Engineer: The target is methionine--tRNA ligase from a Candidatus Lokiarchaeota archaeon: MSLKTPNNPTKFNGEFNIFFCLILSMNEKKEIISYGEFLKLDIRIGLVVEAESIPKSRNLIKVMVDLGEEEPRQILAGMAQFFKPEEFVGKKVVVLTNLKPRKMMGLWSKGMILAADVGNKPYLLSLPPEVKEEVPVGSIVR

The starting nanobody, numbered sequentially along its chain, is: EVQLVESGGGLVQAGGSLRLSCVASGIITRLDSMAWYRQPPGNERDWVATIIGRWIKYADSVKGRFTVSRDNAKNTLYLQMNSLEPEDTATYYCWDRDRNIWGQGTLVTVSS

The two are predicted to dock like this:
């Protein structure tokens, strides 16, 4: 299924068409995906058990996340300009666990901690506080 | 309201052992993010150990001698202290990290 562009606007002058195109550009959404494509994502609740600054990096925090695996998983988060490492510890976070590992600053990152991006500031996604203890680490997010 | 009460402190000879308890009150049945600190007489409060979920980290000065454990049925955090040294003399506090609540402390004195 392909996205349908808006019908061509009535062409009276170039200023109207430019303004309309700018509005569409600002509101453009990513392509529609199938349910099968979504099911390829393995998204889970993790518990941050440790976080620390990375020497020589002003942008990355090294976060150790318990996902119910044998060992906590190392994930590098680009949030150091907005958060101190200690603000992560003890939080339950939303993790994309099956992202291809990436090496940054000589360290491996094995997943992605999901955040809402508001004006280039990331806000962590988490559980309501009243249910935090009821949701085990490793719980599936769908 | 959660309230933390430490106990088990006392006088012990160097090389001896003590087990401290930190009992949480209230409806909270899990101590998921807790820590032990200590304050030597006339000094600043020093970090001893942290437990987050099932993971425990220790200060280098106590690693191998101190063990943190938790009994959820009793809503109690423990600090087992072995091979005590005079430098371990301090008031020991438990801390609930999530609520930023401290206990009142229990005094440990290690004599040579």

Analyst: All structures and outcomes here are computed predictions, untested by experiment.

Engineer: The first mutant is G53L/R54H. The binder's Gly53 grazes target Leu47, while Arg54 makes a salt bridge with target Asp66 and a hydrogen bond to the Glu69 backbone. What happens?

Analyst: It ranks far worse than the start, and no reliable bound structure emerges. Histidine probably lacks the reach and charge to replace arginine, though leucine could also crowd the interface.

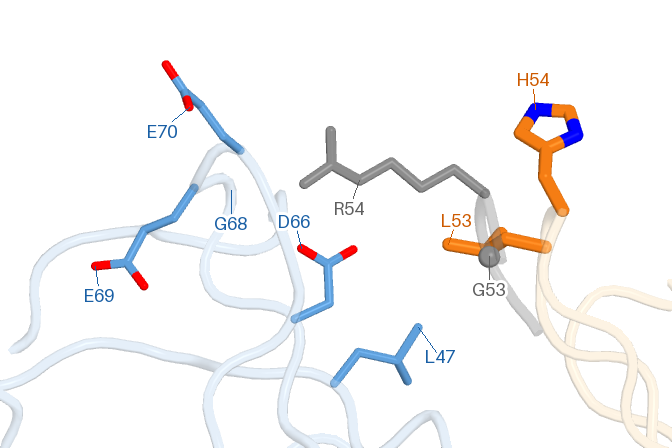
G53L/R54H near target Leu47, Asp66 and Glu69, with old side chains gray, new ones orange and target residues blue. Throughout, dashed lines are the polar contacts of just the one model drawn; a bond that most other predictions lack is treated as absent in the text.

Engineer: What about R54Q/R99E? Arg54 holds target Asp66 and Glu69, and Arg99 only brushes target Glu133.

Analyst: Computed binding goes down sharply, with no dependable placement. Neutral glutamine cannot form the salt bridge, and Glu99 may repel Glu133. Either could be responsible.

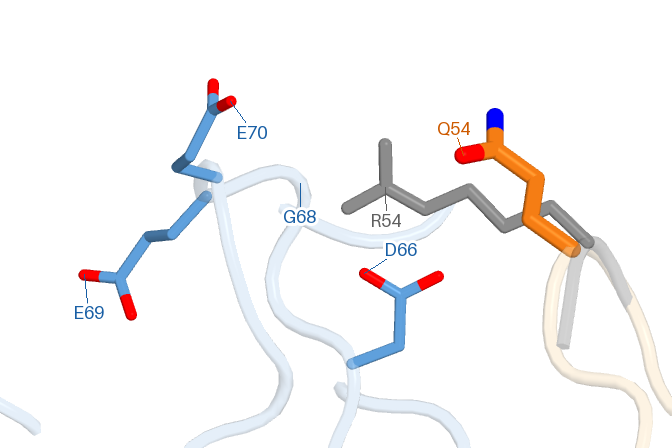
R54Q overlaid on the starting pose, beside target Asp66 and Glu69.

Engineer: R54M/R97L changes the same Asp66 partner, along with Arg97, which hydrogen-bonds to the target's Glu86 backbone and rests against Val89.

Analyst: That is expected to hurt badly, and the binder's position becomes uncertain. Both replacements keep some hydrocarbon bulk but lose arginine's charged, hydrogen-bonding tip, which suggests that bulk is not enough.

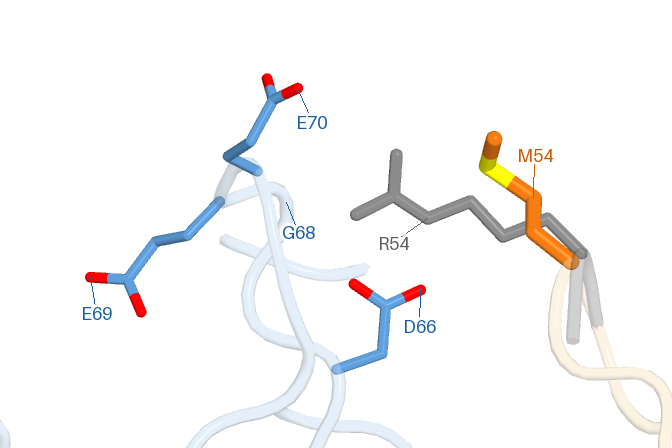
R54M superimposed on the starting pose, near target Asp66 and Glu69.

Engineer: How does S33N/I52V/W55Y fare? Ser33 grazes target Gly90, and Ile52 sits against target Leu47, Val49 and Val89. Trp55 covers target Val49, Asp66, Glu71 and Pro72, and hydrogen-bonds to Asp66.

Analyst: It ranks better and becomes the current lead, carrying all three edits forward. Asn33 lightly touches Val89 and Gly90, Val52 keeps Leu47 and Val49, and Tyr55 keeps Val49, Asp66 and Pro72. Position 55 loses its hydrogen bond, as does binder Arg97. Smaller side chains may settle more comfortably on these strands, but the contacts don't explain the gain or single out an edit.

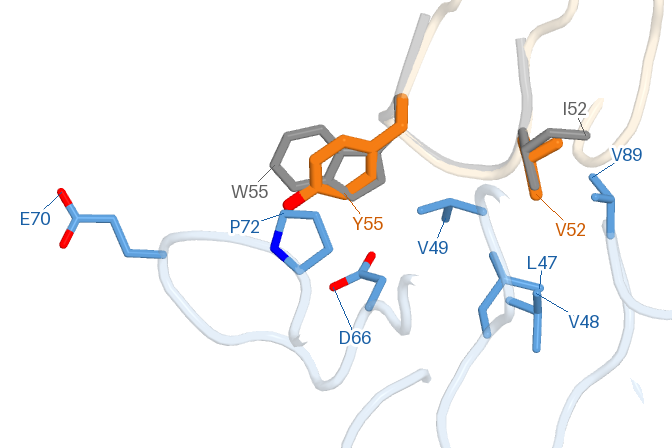
I52V/W55Y with target Leu47, Val49, Asp66, Pro72 and Val89.

Engineer: Next is T29S/R54E/K57R. Thr29 skims target Glu133, Arg54 pairs with target Asp66, and Lys57 forms a salt bridge with target Glu50.

Analyst: This ranks worse than the current lead, without a trustworthy pose. Placing an acid opposite Asp66 is a likely cause, although the two conservative edits may contribute.

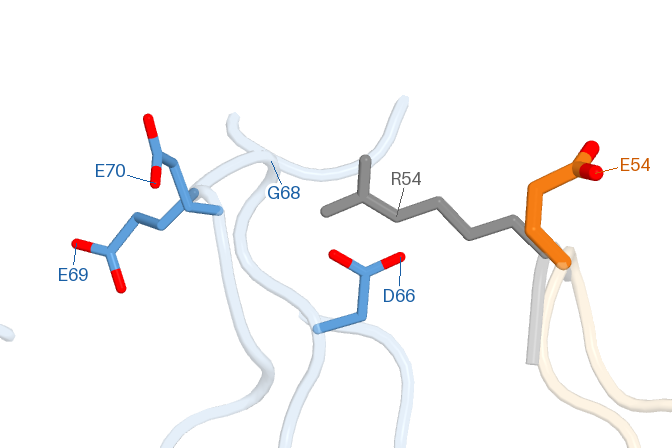
R54E beside target Asp66 and the loop from Gly68 to Glu70.

Engineer: And L31Y/D32E? Leu31 has no consistent target contact, and Asp32 sits close to the similarly charged Glu133 of the target.

Analyst: Computed binding goes up greatly, so both edits join the current lead. Glu32 forms salt bridges with target Lys92 and Lys132 and lies against Leu47 and Glu133, while Tyr31 just brushes Glu133. The binder's Thr29 and the backbone of Arg30 gain hydrogen bonds to Glu133, and its Asp98 now leans on Lys132. Glutamate's extra methylene plausibly lets the charge reach the lysines, though Tyr31 may also help shape the loop.

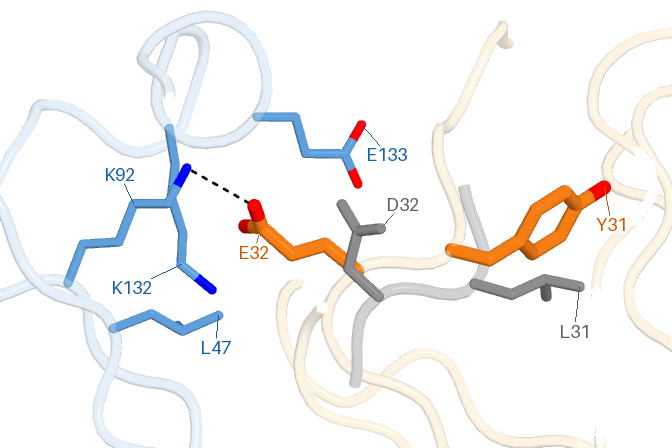
L31Y/D32E among target Leu47, Lys92, Lys132 and Glu133.

Engineer: What does I28L/Y55F do? Ile28 makes faint contact with target Glu133, and Tyr55 lies over target Val49, Asp66 and Pro72.

Analyst: It is expected to hurt. Phe55 keeps the same partners, but Leu28 has no lasting contact. The binder also loses Arg30's backbone hydrogen bond to Glu133 and Glu32's contact with target Leu47. A shift in its CDR1 loop could be the cause, as could the missing tyrosine hydroxyl.

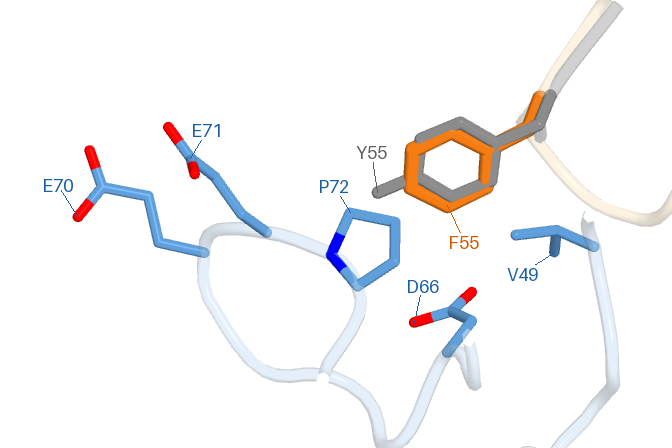
Y55F against target Val49, Asp66 and Pro72.

Engineer: Consider R30M/Y55F/R97Y. Arg30 rests on target Glu133 and bonds to it through the backbone, Tyr55 covers the Val49 patch, and Arg97 now only grazes target Glu86 and Val89.

Analyst: The mutant ranks far worse. Phe55 keeps its neighbors, Tyr97 meets Val89, and binder Asn33 gains a hydrogen bond to the target's Gly90 backbone. However, Met30 disengages, Thr29 loses its bond to Glu133, and Glu32 gives up target Lys92 and Leu47 while sitting near Glu133's negative charge. That disruption of CDR1 probably outweighs the gains.

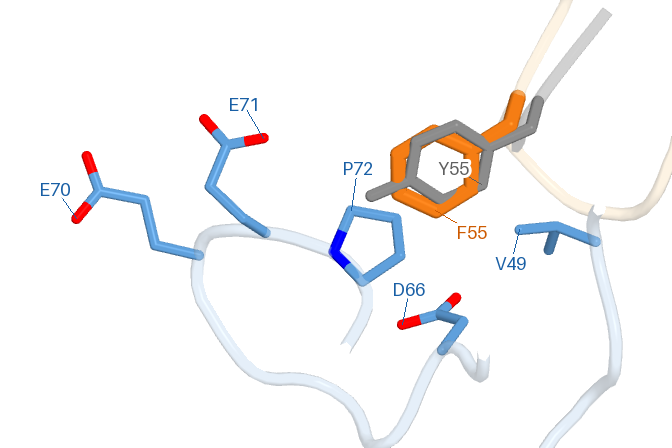
Y55F with target Val49, Asp66, Glu71 and Pro72.

Engineer: R54Y/D98E alters two salt bridges, Arg54's with target Asp66 and Asp98's with target Lys132. Asp98 is also near target Glu133.

Analyst: Computed binding drops steeply, leaving no credible pose. Tyrosine cannot supply the positive charge, and the longer acid may fit Lys132 less well. Their effects can't be separated.

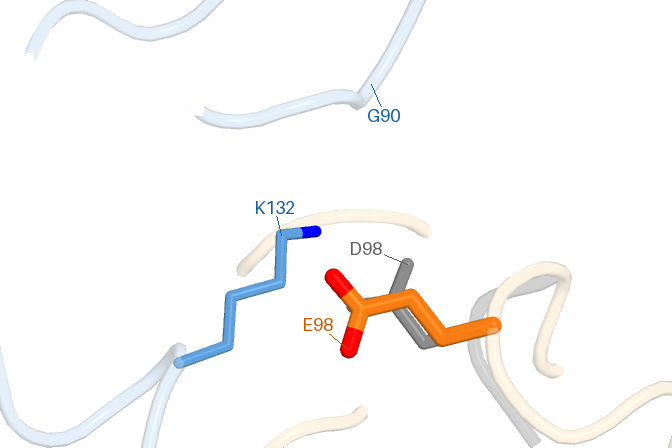
D98E laid onto the current lead's pose, by target Gly90 and Lys132.

Engineer: What about Y55F/R99W? Tyr55 contacts target Val49, Asp66 and Pro72, and in the current lead Arg99 has a salt bridge with target Glu133.

Analyst: It ranks worse. Phe55 holds the same patch, Trp99 lies against target Pro129 and Glu130, and binder Glu32 gains a backbone hydrogen bond to Glu133. These new contacts may not repay the loss of the salt bridge and the hydroxyl.

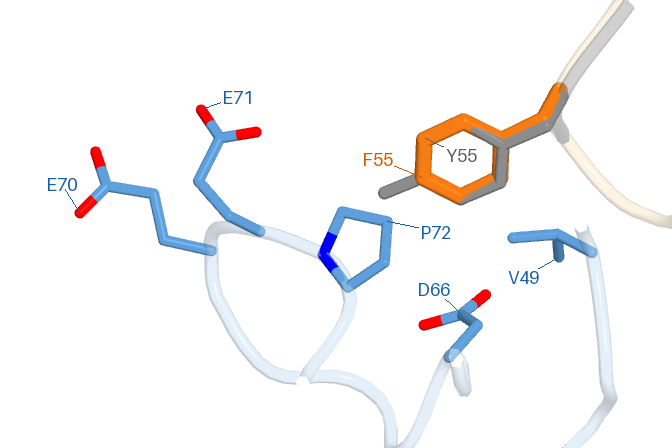
Y55F beside target Val49, Asp66 and Pro72.

Engineer: Then R30H/G53L/Y55F. Arg30 engages target Glu133, Gly53 skims target Leu47, and Tyr55 sits on the Val49 patch.

Analyst: Together they are expected to hurt a great deal, and the binder cannot be placed with confidence. Both mutants containing Leu53 behave this way, hinting that the position needs glycine's small size or backbone freedom.

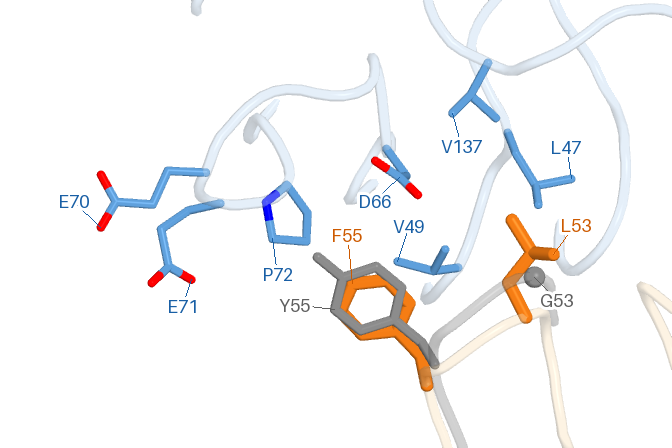
G53L/Y55F near target Leu47, Val49, Asp66 and Pro72.

Engineer: How about Y31L/G53S/D98S? Tyr31 and Gly53 lightly touch target Glu133 and Leu47, respectively, and Asp98 pairs with target Lys132.

Analyst: Computed binding goes far down, with no reliable structure to inspect. Ser98 cannot keep the salt bridge, and even a small side chain at 53 may disturb the CDR2 turn.

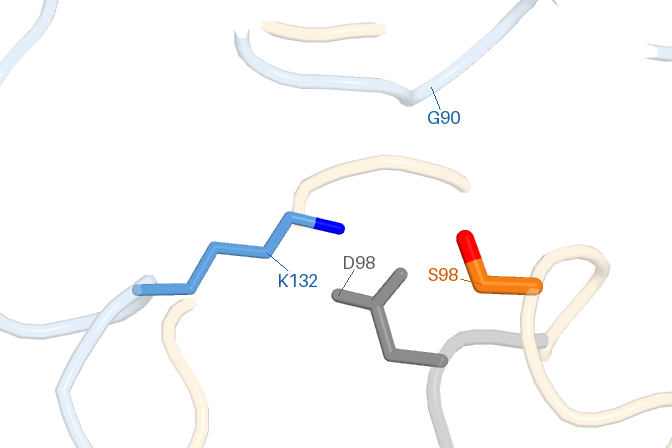
D98S next to target Gly90 and Lys132.

Engineer: Take N33S/G53D/R54E. Asn33 brushes target Val89, Gly90 and Lys132, Gly53 borders target Leu47, and Arg54 holds target Asp66 and Glu69.

Analyst: This one ranks far worse, and its pose is unresolved. Two new acids would face an already acidic stretch of the target, so repulsion is plausible, on top of losing the glycine and the salt bridge.

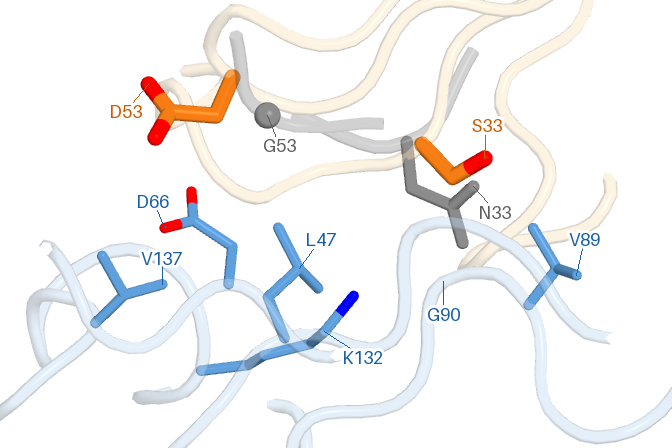
N33S/G53D overlaid on the current lead's pose, with target Leu47, Asp66, Val89 and Gly90.

Engineer: What happens with T29G/Y55H? Thr29 hydrogen-bonds to target Glu133, and Tyr55 spans target Val49, Asp66 and Pro72.

Analyst: Computed binding goes down. His55 keeps Val49 and hydrogen-bonds to target Glu50, but leaves Asp66 and Pro72. Gly29 hardly reaches Glu133, although binder Tyr31 gains a backbone bond there. The binder's Glu32 loses target Leu47 and sits near Glu133's charge, and its Asp98 no longer nestles against target Lys132. Looser packing at both patches may explain the decline.

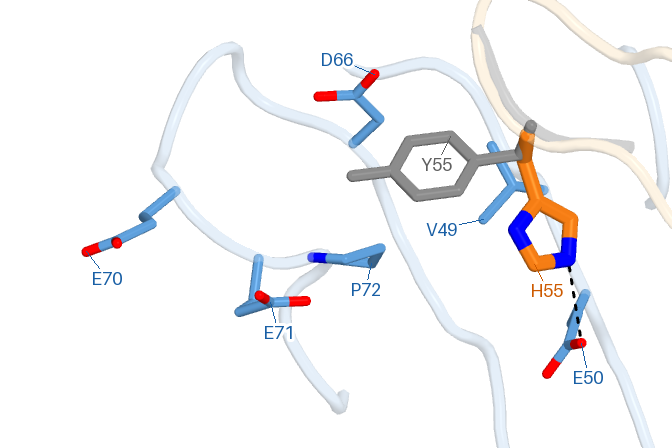
Y55H among target Val49, Glu50, Asp66 and Pro72.

Engineer: And E32Y/N33S? Glu32 bridges target Lys92 and Lys132 and touches Leu47 and Glu133, while Asn33 grazes target Val89, Gly90 and Lys132.

Analyst: It is expected to hurt severely. Tyr32 only rests on Lys132, and Ser33 skims Val89 and Gly90. Binder Arg30 loses its backbone bond, and Asp98 packs less closely with Lys132, though it escapes Glu133's charge. Losing two salt bridges is the likeliest reason, since the contacts at 33 change little.

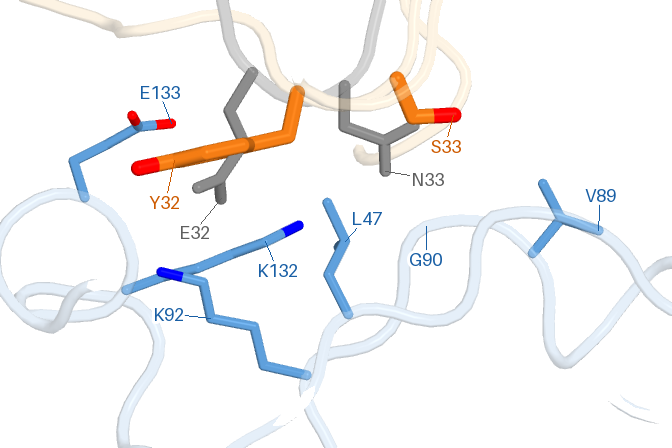
E32Y/N33S with target Leu47, Gly90, Lys92, Lys132 and Glu133.

Engineer: Which design is best overall?

Analyst: The current lead, carrying L31Y/D32E/S33N/I52V/W55Y. It ranks far better than the start, and its predicted interface is moderately confident. Its sequence is: EVQLVESGGGLVQAGGSLRLSCVASGIITRYENMAWYRQPPGNERDWVATIVGRYIKYADSVKGRFTVSRDNAKNTLYLQMNSLEPEDTATYYCWDRDRNIWGQGTLVTVSS

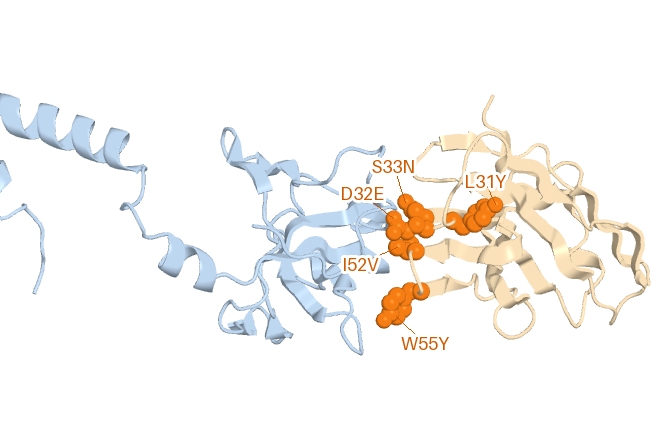
The final complex, with the target pale blue, the binder pale orange and side chains that differ from the start as orange spheres.

Engineer: So what does this target want from a binder?

Analyst: The predictions favor matched charges on either side of a small hydrophobic patch. On one side, binder Arg54 meets target Asp66 and the Glu69 backbone. In the middle, a compact hydrophobic residue at 52 covers target Leu47 and Val49, and tyrosine at 55 covers Val49, Asp66 and Pro72. On the other side, binder Glu32 reaches target Lys92 and Lys132, and Asp98 also pairs with Lys132. Target Glu133 takes a salt bridge from binder Arg99 and hydrogen bonds from Thr29 and the Arg30 backbone.

Because every mutant combines edits, rules for single positions remain inferences. Still, the predictions disfavor replacing Arg54, adding a side chain at Gly53, swapping Tyr55 for phenylalanine or histidine, removing the acids at 32 and 98, or disturbing the binder's contacts around target Glu133.